Side-chain swaps in a minibinder against a MoaD/ThiS family protein

The target is a MoaD/ThiS family protein from Cyanophyceae.

Target sequence: MAVKVLVPTPLQQFTKNKATVECSASNVGDLIESLEASFPGIKARLCDEEGAPRRFLNFYVNSEDIRFLDGTKTPLKDGDEVSIVPAVAGG

Starting binder sequence: SLNILKELYEELKRIYDKGGPDAAKEMRRAVRRFVKKNPGADKELIRDLKEILIIYEDSVDPQFQREMLALLKLMIKKYSQ

In silico complex, binder last:
Amino acid sequence: MAVKVLVPTPLQQFTKNKATVECSASNVGDLIESLEASFPGIKARLCDEEGAPRRFLNFYVNSEDIRFLDGTKTPLKDGDEVSIVPAVAGG
Amino acid sequence: SLNILKELYEELKRIYDKGGPDAAKEMRRAVRRFVKKNPGADKELIRDLKEILIIYEDSVDPQFQREMLALLKLMIKKYSQ
Repeated sequence: MAVKVLVPTPLQQFTKNKATVECSASNVGDLIESLEASFPGIKARLCDEEGAPRRFLNFYVNSEDIRFLDGTKTPLKDGDEVSIVPAVAGG
Repeated sequence: SLNILKELYEELKRIYDKGGPDAAKEMRRAVRRFVKKNPGADKELIRDLKEILIIYEDSVDPQFQREMLALLKLMIKKYSQ
């Protein structure tokens, strides 16, 4: 257990004002569930009504956008860093 | 749809340029009003506006204002093609 999650400022209200939290997860989807279990309400901000990550939130695993990996099935291991960054996607 | 989008952008830009402690709240209110008044607007545009509002709901982060203006500029550019 030790995936480091960098939480964007607008969501830090859920993480007790911490910019960084640690979670246990085997992939990005499990990470989102683990975050929700620890910080109720955060998943509704991270995902749309269908459960997919919101299009204006970029998820990076070790600085690589998961859209160019396996999306929410992107595997995670101890020591990985996941960044959640609000950004308007370029067209 | 492009005309109403440009009108919204100009309204939000005026709020941003005026600044002040209530700028984010005023901008949020203006976007919510636009969404309510334009139920027949492009569904993708409405969804995108709602997404930004959800991400920044209750946030005092000044990045909200910049992200909303950036979205509208990108959408205006997209719909101008």

All the structures and binding effects here are computational predictions, not measurements.

Swapping binder glutamate 51 to lysine and glutamate 57 to proline is predicted to be very unfavorable for binding. Originally, Glu51 forms a salt bridge with target Arg54, and the Glu57 backbone hydrogen-bonds to target Arg45. Both could suffer, but the variant cannot be placed reliably on the target. The starting design remains the current lead.

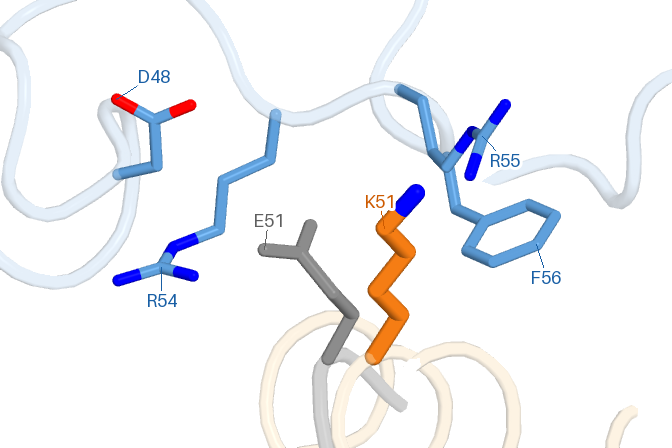
Glutamate 51 to lysine, overlaid on the earlier pose, with the old side chain gray, the new one orange and target Asp48, Arg54, Arg55 and Phe56 blue. Here and below, any dashes link polar atoms that lie close in one sampled model; only those that persist from model to model count as bonds in the text.

With glutamate 51 to lysine alone, the modelled variant is seemingly a much weaker binder. It too lacks a dependable pose, so the proline is not needed for that loss. Lysine probably turns attraction to target Arg54 into repulsion.

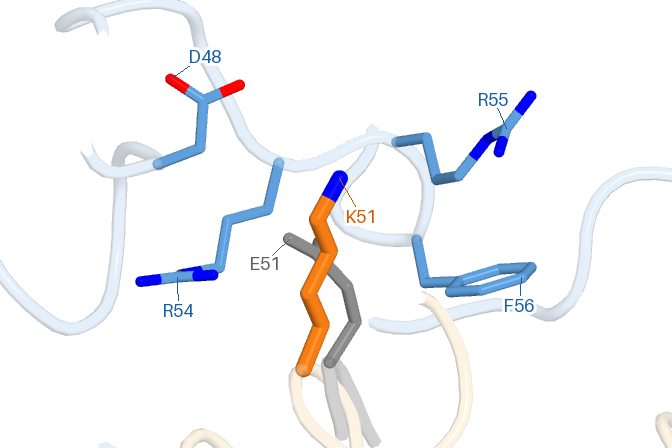
Glutamate 51 to lysine, overlaid on the earlier pose beside target Arg54, Arg55 and Phe56.

For aspartate 58 to glycine, the computed effect on binding is favorable. This loop position gives up a salt bridge with target Arg45 and only grazes target Gln13, but the backbone of binder Glu57 gains a hydrogen bond to Gln13. Glycine's flexibility may let the loop settle better. This variant becomes the current lead.

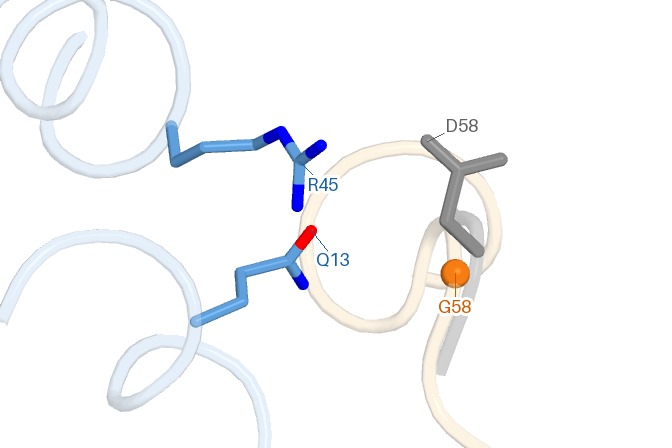
Aspartate 58 to glycine, with target Gln13 and Arg45.

Swapping isoleucine 55 to phenylalanine and glycine 58 back to aspartate seems to weaken predicted binding relative to the current lead. In helix 3, Ile55 rests against target Arg54, Phe56 and Leu57. The ring leaves Arg54 and additionally reaches target Pro8, Pro10, Leu11, Arg45 and Pro86, while binder Asp48 and Glu51 come off target Phe56. Asp58 finds no stable partner. Broader contact does not guarantee improvement, though the reversion could itself explain the drop.

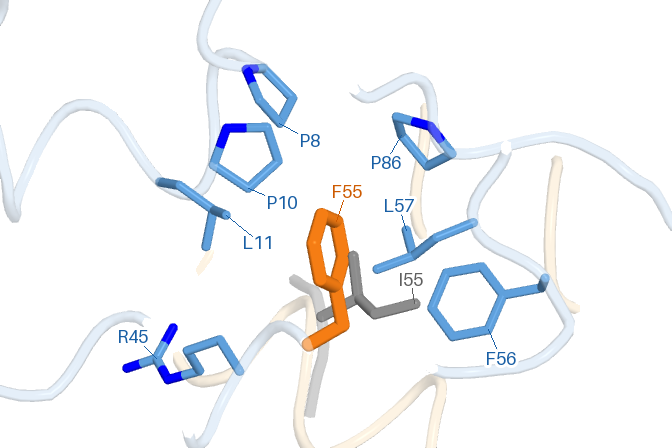
Isoleucine 55 to phenylalanine, with target Pro8, Pro10, Leu11, Arg45, Phe56, Leu57 and Pro86.

Aspartate 48 to tyrosine with glutamate 51 to proline is predicted to be highly unfavorable. The swaps remove the acids that pair with target Arg55 and Arg54, respectively, and proline may also distort helix 3. No trustworthy complex emerges.

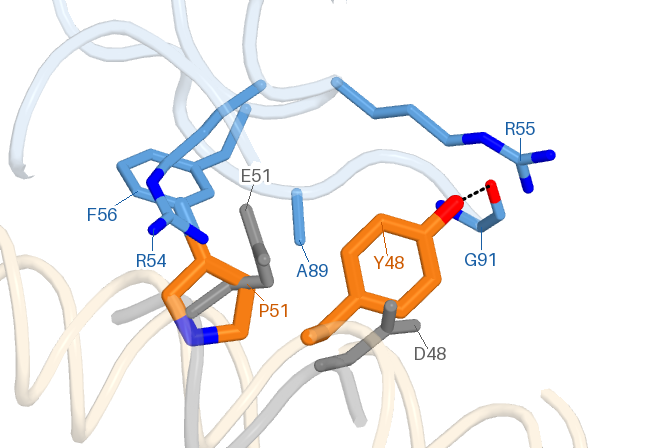
Aspartate 48 to tyrosine and glutamate 51 to proline, with target Arg54, Arg55 and Phe56.

Modelled with the target, the variant carrying serine 59 to alanine and phenylalanine 64 to valine looks like a stronger binder. Ala59 keeps the loop's contact with target Pro10. In helix 4, Val64 sits against target Thr9 and Pro10, where Phe64 had no consistent contact. Binder Ile55, Ala70 and Leu71 also pick up target Pro10, Val88 and Phe56, respectively, although some contacts go, including binder Glu67's hydrogen bond to the target Val88 backbone. Smaller side chains may seat the helices better. Both swaps join the current lead and share the credit.

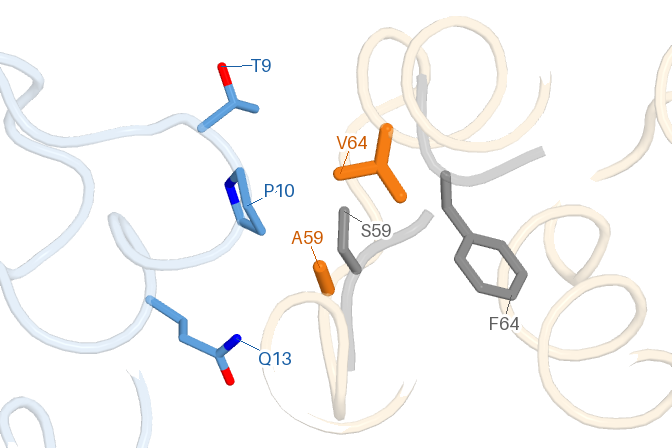
Serine 59 to alanine and phenylalanine 64 to valine, with target Thr9, Pro10 and Gln13.

The predicted effect of lysine 78 to arginine is unfavorable. Lys78, in helix 4, lies near the like charge of target Arg55, whereas Arg78 just brushes target Gly91. These contacts do not explain the loss.

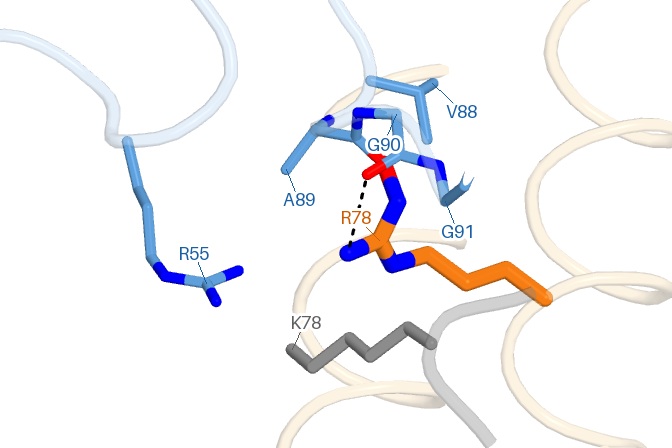
Lysine 78 to arginine, with target Arg55, Val88 and Gly91.

It seems from the model that the glutamate 51 to glutamine variant binds far less strongly than the current lead. Gln51 still touches and hydrogen-bonds to target Arg54, but the salt bridge is gone, as are binder contacts with target Thr9, Pro10 and Val88. Since glutamine is almost the same shape as glutamate, charge is probably what matters.

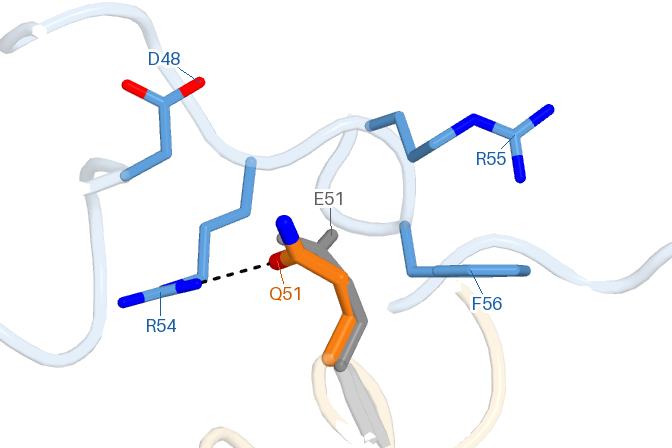
Glutamate 51 to glutamine, with target Asp48, Arg54, Arg55 and Phe56.

Glutamate 57 to tyrosine is computed to be very unfavorable for binding. Tyr57 still lies against target Arg45 and keeps the backbone hydrogen bond to target Gln13, but loses the one to Arg45. Binder Ala59, Asp61 and Ala70 lose contacts too, suggesting that a bulky, uncharged ring shifts the loop.

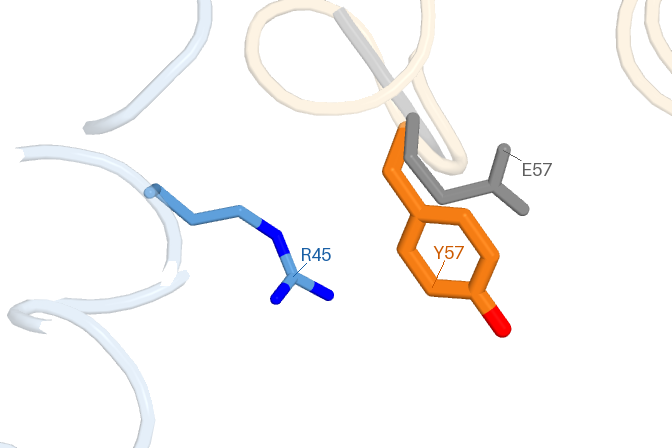
Glutamate 57 to tyrosine, with target Arg45.

With tyrosine 56 to histidine and lysine 78 to aspartate, the modelled binder appears much weaker, and its placement is uncertain. Losing the fit of Tyr56 against target Pro10 may outweigh any benefit of an acid near target Arg55, but the two effects cannot be separated.

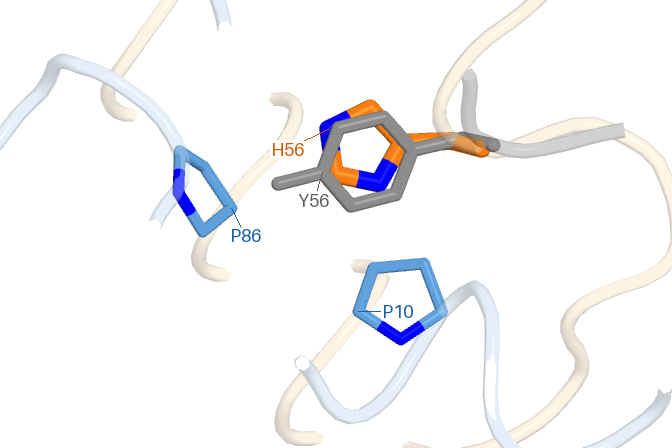
Tyrosine 56 to histidine, with target Pro10 and Pro86.

For glutamine 63 to aspartate, the prediction is unfavorable. Gln63, in helix 4, leans on target Thr9 and hydrogen-bonds to it, while Asp63 hardly reaches it, plausibly because it is shorter. Binder Glu67 gains a hydrogen bond to that threonine, but binder Ala70 and Leu71 lose target Val88.

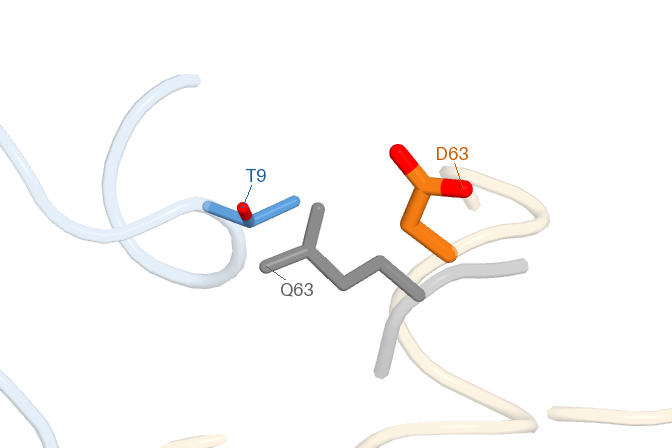
Glutamine 63 to aspartate, with target Thr9.

The glutamate 51 to isoleucine variant is expected to bind far less strongly than the current lead. It has no reliable pose, and a hydrocarbon side chain cannot replace the salt bridge to target Arg54, which again points to a need for negative charge.

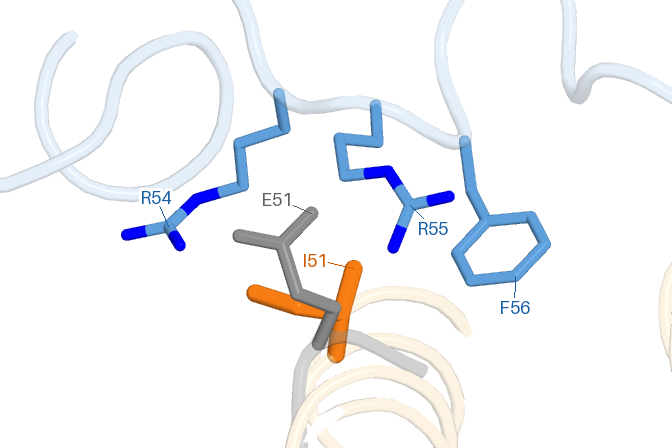
Glutamate 51 to isoleucine, overlaid on the earlier pose beside target Arg54, Arg55 and Phe56.

Aspartate 48 to arginine with glutamate 51 to glutamine is predicted to be strongly unfavorable, and leaves the binding mode unresolved. Both acids facing target Arg54 and Arg55 are gone, and binder Arg48 may add repulsion. Gln51 is already very costly alone, so the arginine's share is unknown.

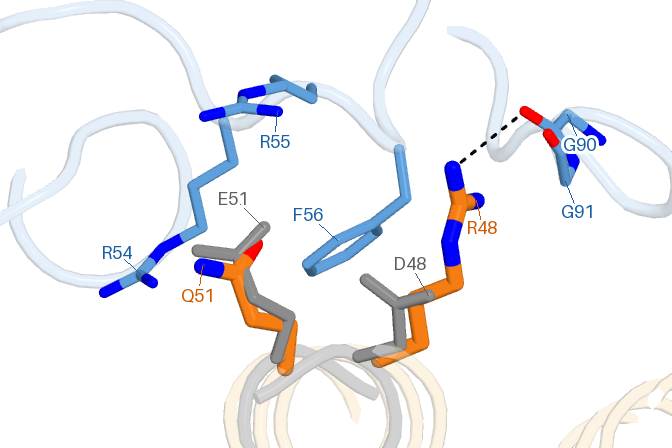
Aspartate 48 to arginine and glutamate 51 to glutamine, with target Arg54, Arg55 and Phe56.

The valine 64 to tyrosine variant, modelled in complex, is seemingly a much weaker binder. Tyr64 still meets target Thr9 and Pro10, but binder Ile55 loses target Pro10 and Arg54, and binder Glu57 trades its backbone hydrogen bond to target Arg45 for a salt bridge. A large ring here may push neighboring contacts out of place, which would also fit the earlier result with phenylalanine.

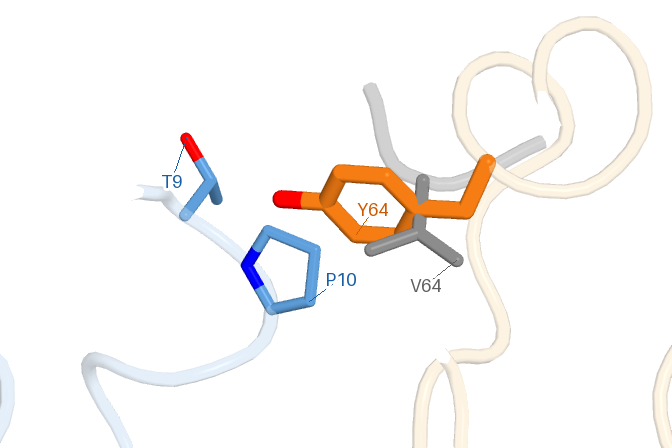
Valine 64 to tyrosine, with target Thr9 and Pro10.

The computed effect of isoleucine 54 to tyrosine plus glutamate 67 to tryptophan is very unfavorable. In the current lead, Ile54 nestles against target Arg45 and Arg54, and Glu67 skims target Thr9, Pro10, Pro86 and Val88. Either ring could crowd the interface, but without a credible pose that is a guess.

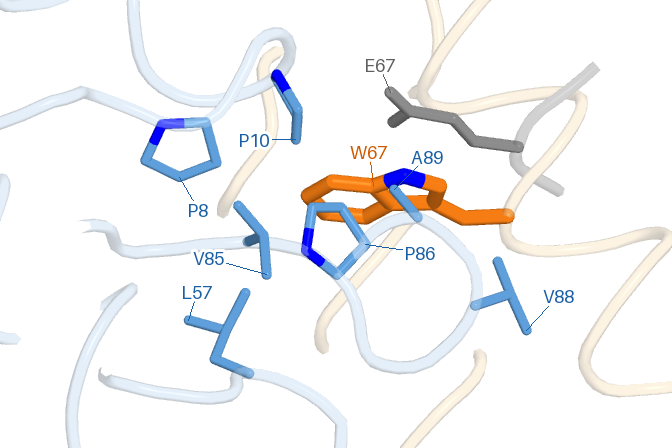
Glutamate 67 to tryptophan, overlaid on the earlier pose near target Pro8, Pro10, Pro86 and Val88.

With aspartate 48 and lysine 78 both swapped to isoleucine, predicted binding seems far weaker than for the current lead. The model settles on no convincing arrangement. Losing the Asp48 salt bridge to target Arg55 plausibly costs more than removing the nearby positive charge of Lys78 saves.

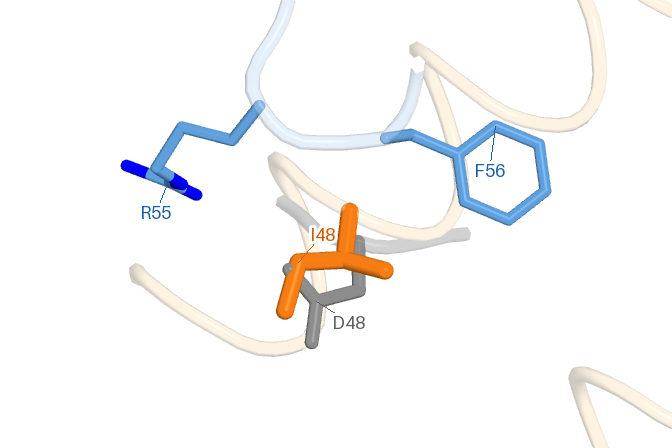
Aspartate 48 to isoleucine, with target Arg55 and Phe56.

Glutamate 57 to serine with aspartate 61 to threonine is predicted to be highly unfavorable. Ser57 loses the backbone hydrogen bonds to target Gln13 and Arg45 and only grazes the latter, while Thr61 does not keep Asp61's contact with target Thr9. Binder Ala59 also leaves target Pro10, so the loop appears to loosen.

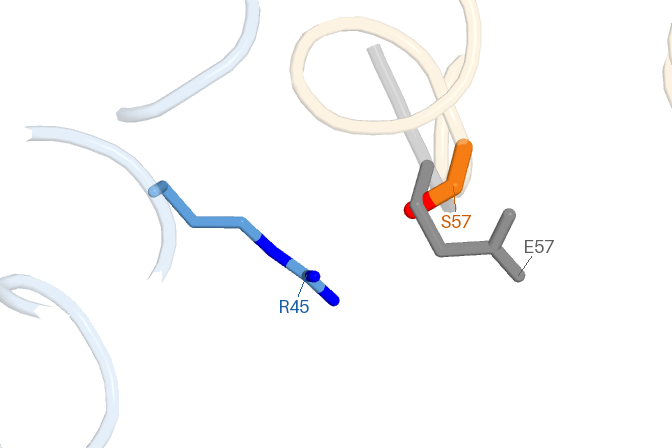
Glutamate 57 to serine, with target Arg45.

The isoleucine 54 to leucine variant looks like a much weaker binder in the model. Leu54 stays against target Arg54 but exchanges packing with target Arg45 for a backbone hydrogen bond. Isoleucine's branching may fit these arginines better, though so small a change in contacts hardly explains so large a drop.

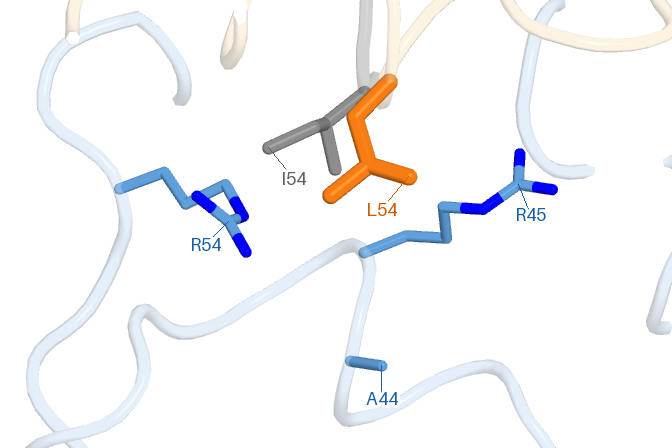
Isoleucine 54 to leucine, with target Ala44, Arg45 and Arg54.

For alanine 70 to glycine with leucine 74 to valine, the predicted effect is favorable. Contact with target Val88 moves a turn along helix 4: Gly70 retains little of alanine's packing, while Val74 engages it where Leu74 had no lasting contact. The smaller pair may accommodate Val88 better, though neither swap is tested alone. Both are kept.

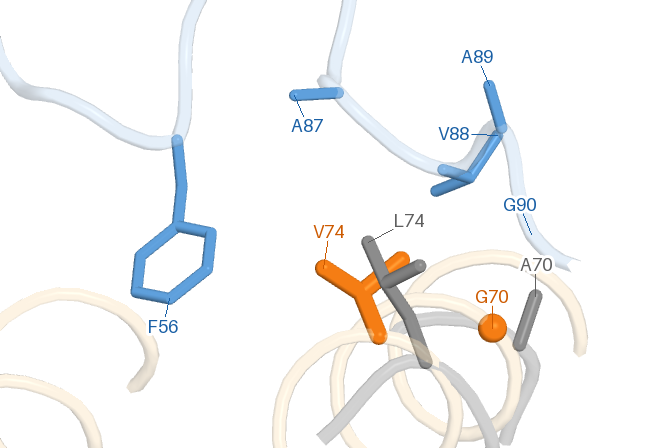
Alanine 70 to glycine and leucine 74 to valine, with target Phe56, Ala87 and Val88.

That variant is the best overall, and is predicted to bind far better than the starting design. It carries aspartate 58 to glycine, serine 59 to alanine, phenylalanine 64 to valine, alanine 70 to glycine and leucine 74 to valine, and its interface is modelled with confidence.

Final binder sequence: SLNILKELYEELKRIYDKGGPDAAKEMRRAVRRFVKKNPGADKELIRDLKEILIIYEGAVDPQVQREMLGLLKVMIKKYSQ

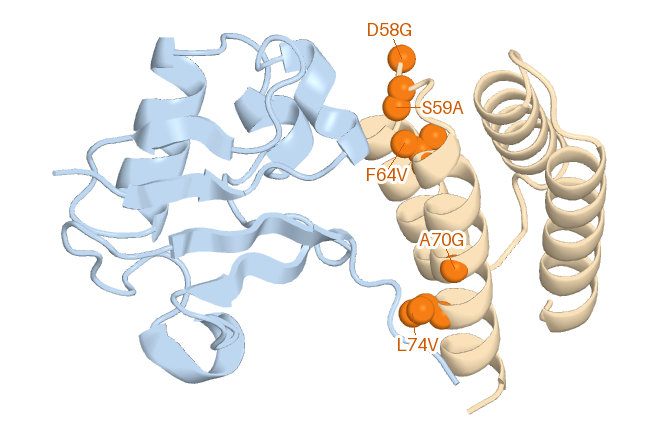
The final complex, with the target pale blue, the binder pale orange and the side chains that differ from the start as orange spheres.

Against this target, the predictions favor a binder with acids facing target Arg54 and Arg55. Binder Glu51 has the clearest support, since positive, neutral polar and hydrophobic replacements all fare far worse. Binder Asp48 probably matters too, although it is only ever changed alongside another residue.

They also favor close nonpolar packing beside those charges. Binder Ile54 lies against target Arg45 and Arg54, while binder Ile52, Ile55, Tyr56, Leu71 and Met75 together cover target Pro10, Phe56, Leu57, Ala87 and Val88. Along the loop and the start of helix 4, they favor keeping binder Glu57, with its backbone bonds to target Gln13 and Arg45, and binder Asp61 and Gln63 against target Thr9.

The predicted gains all come with smaller binder side chains: Gly58, the Ala59 and Val64 pair, and the Gly70 and Val74 pair. The changes to avoid are removing the charge at binder position 51, putting tyrosine at 57 or 64, shortening Gln63 to aspartate, and assuming that conservative swaps, such as leucine at 54 or arginine at 78, are harmless.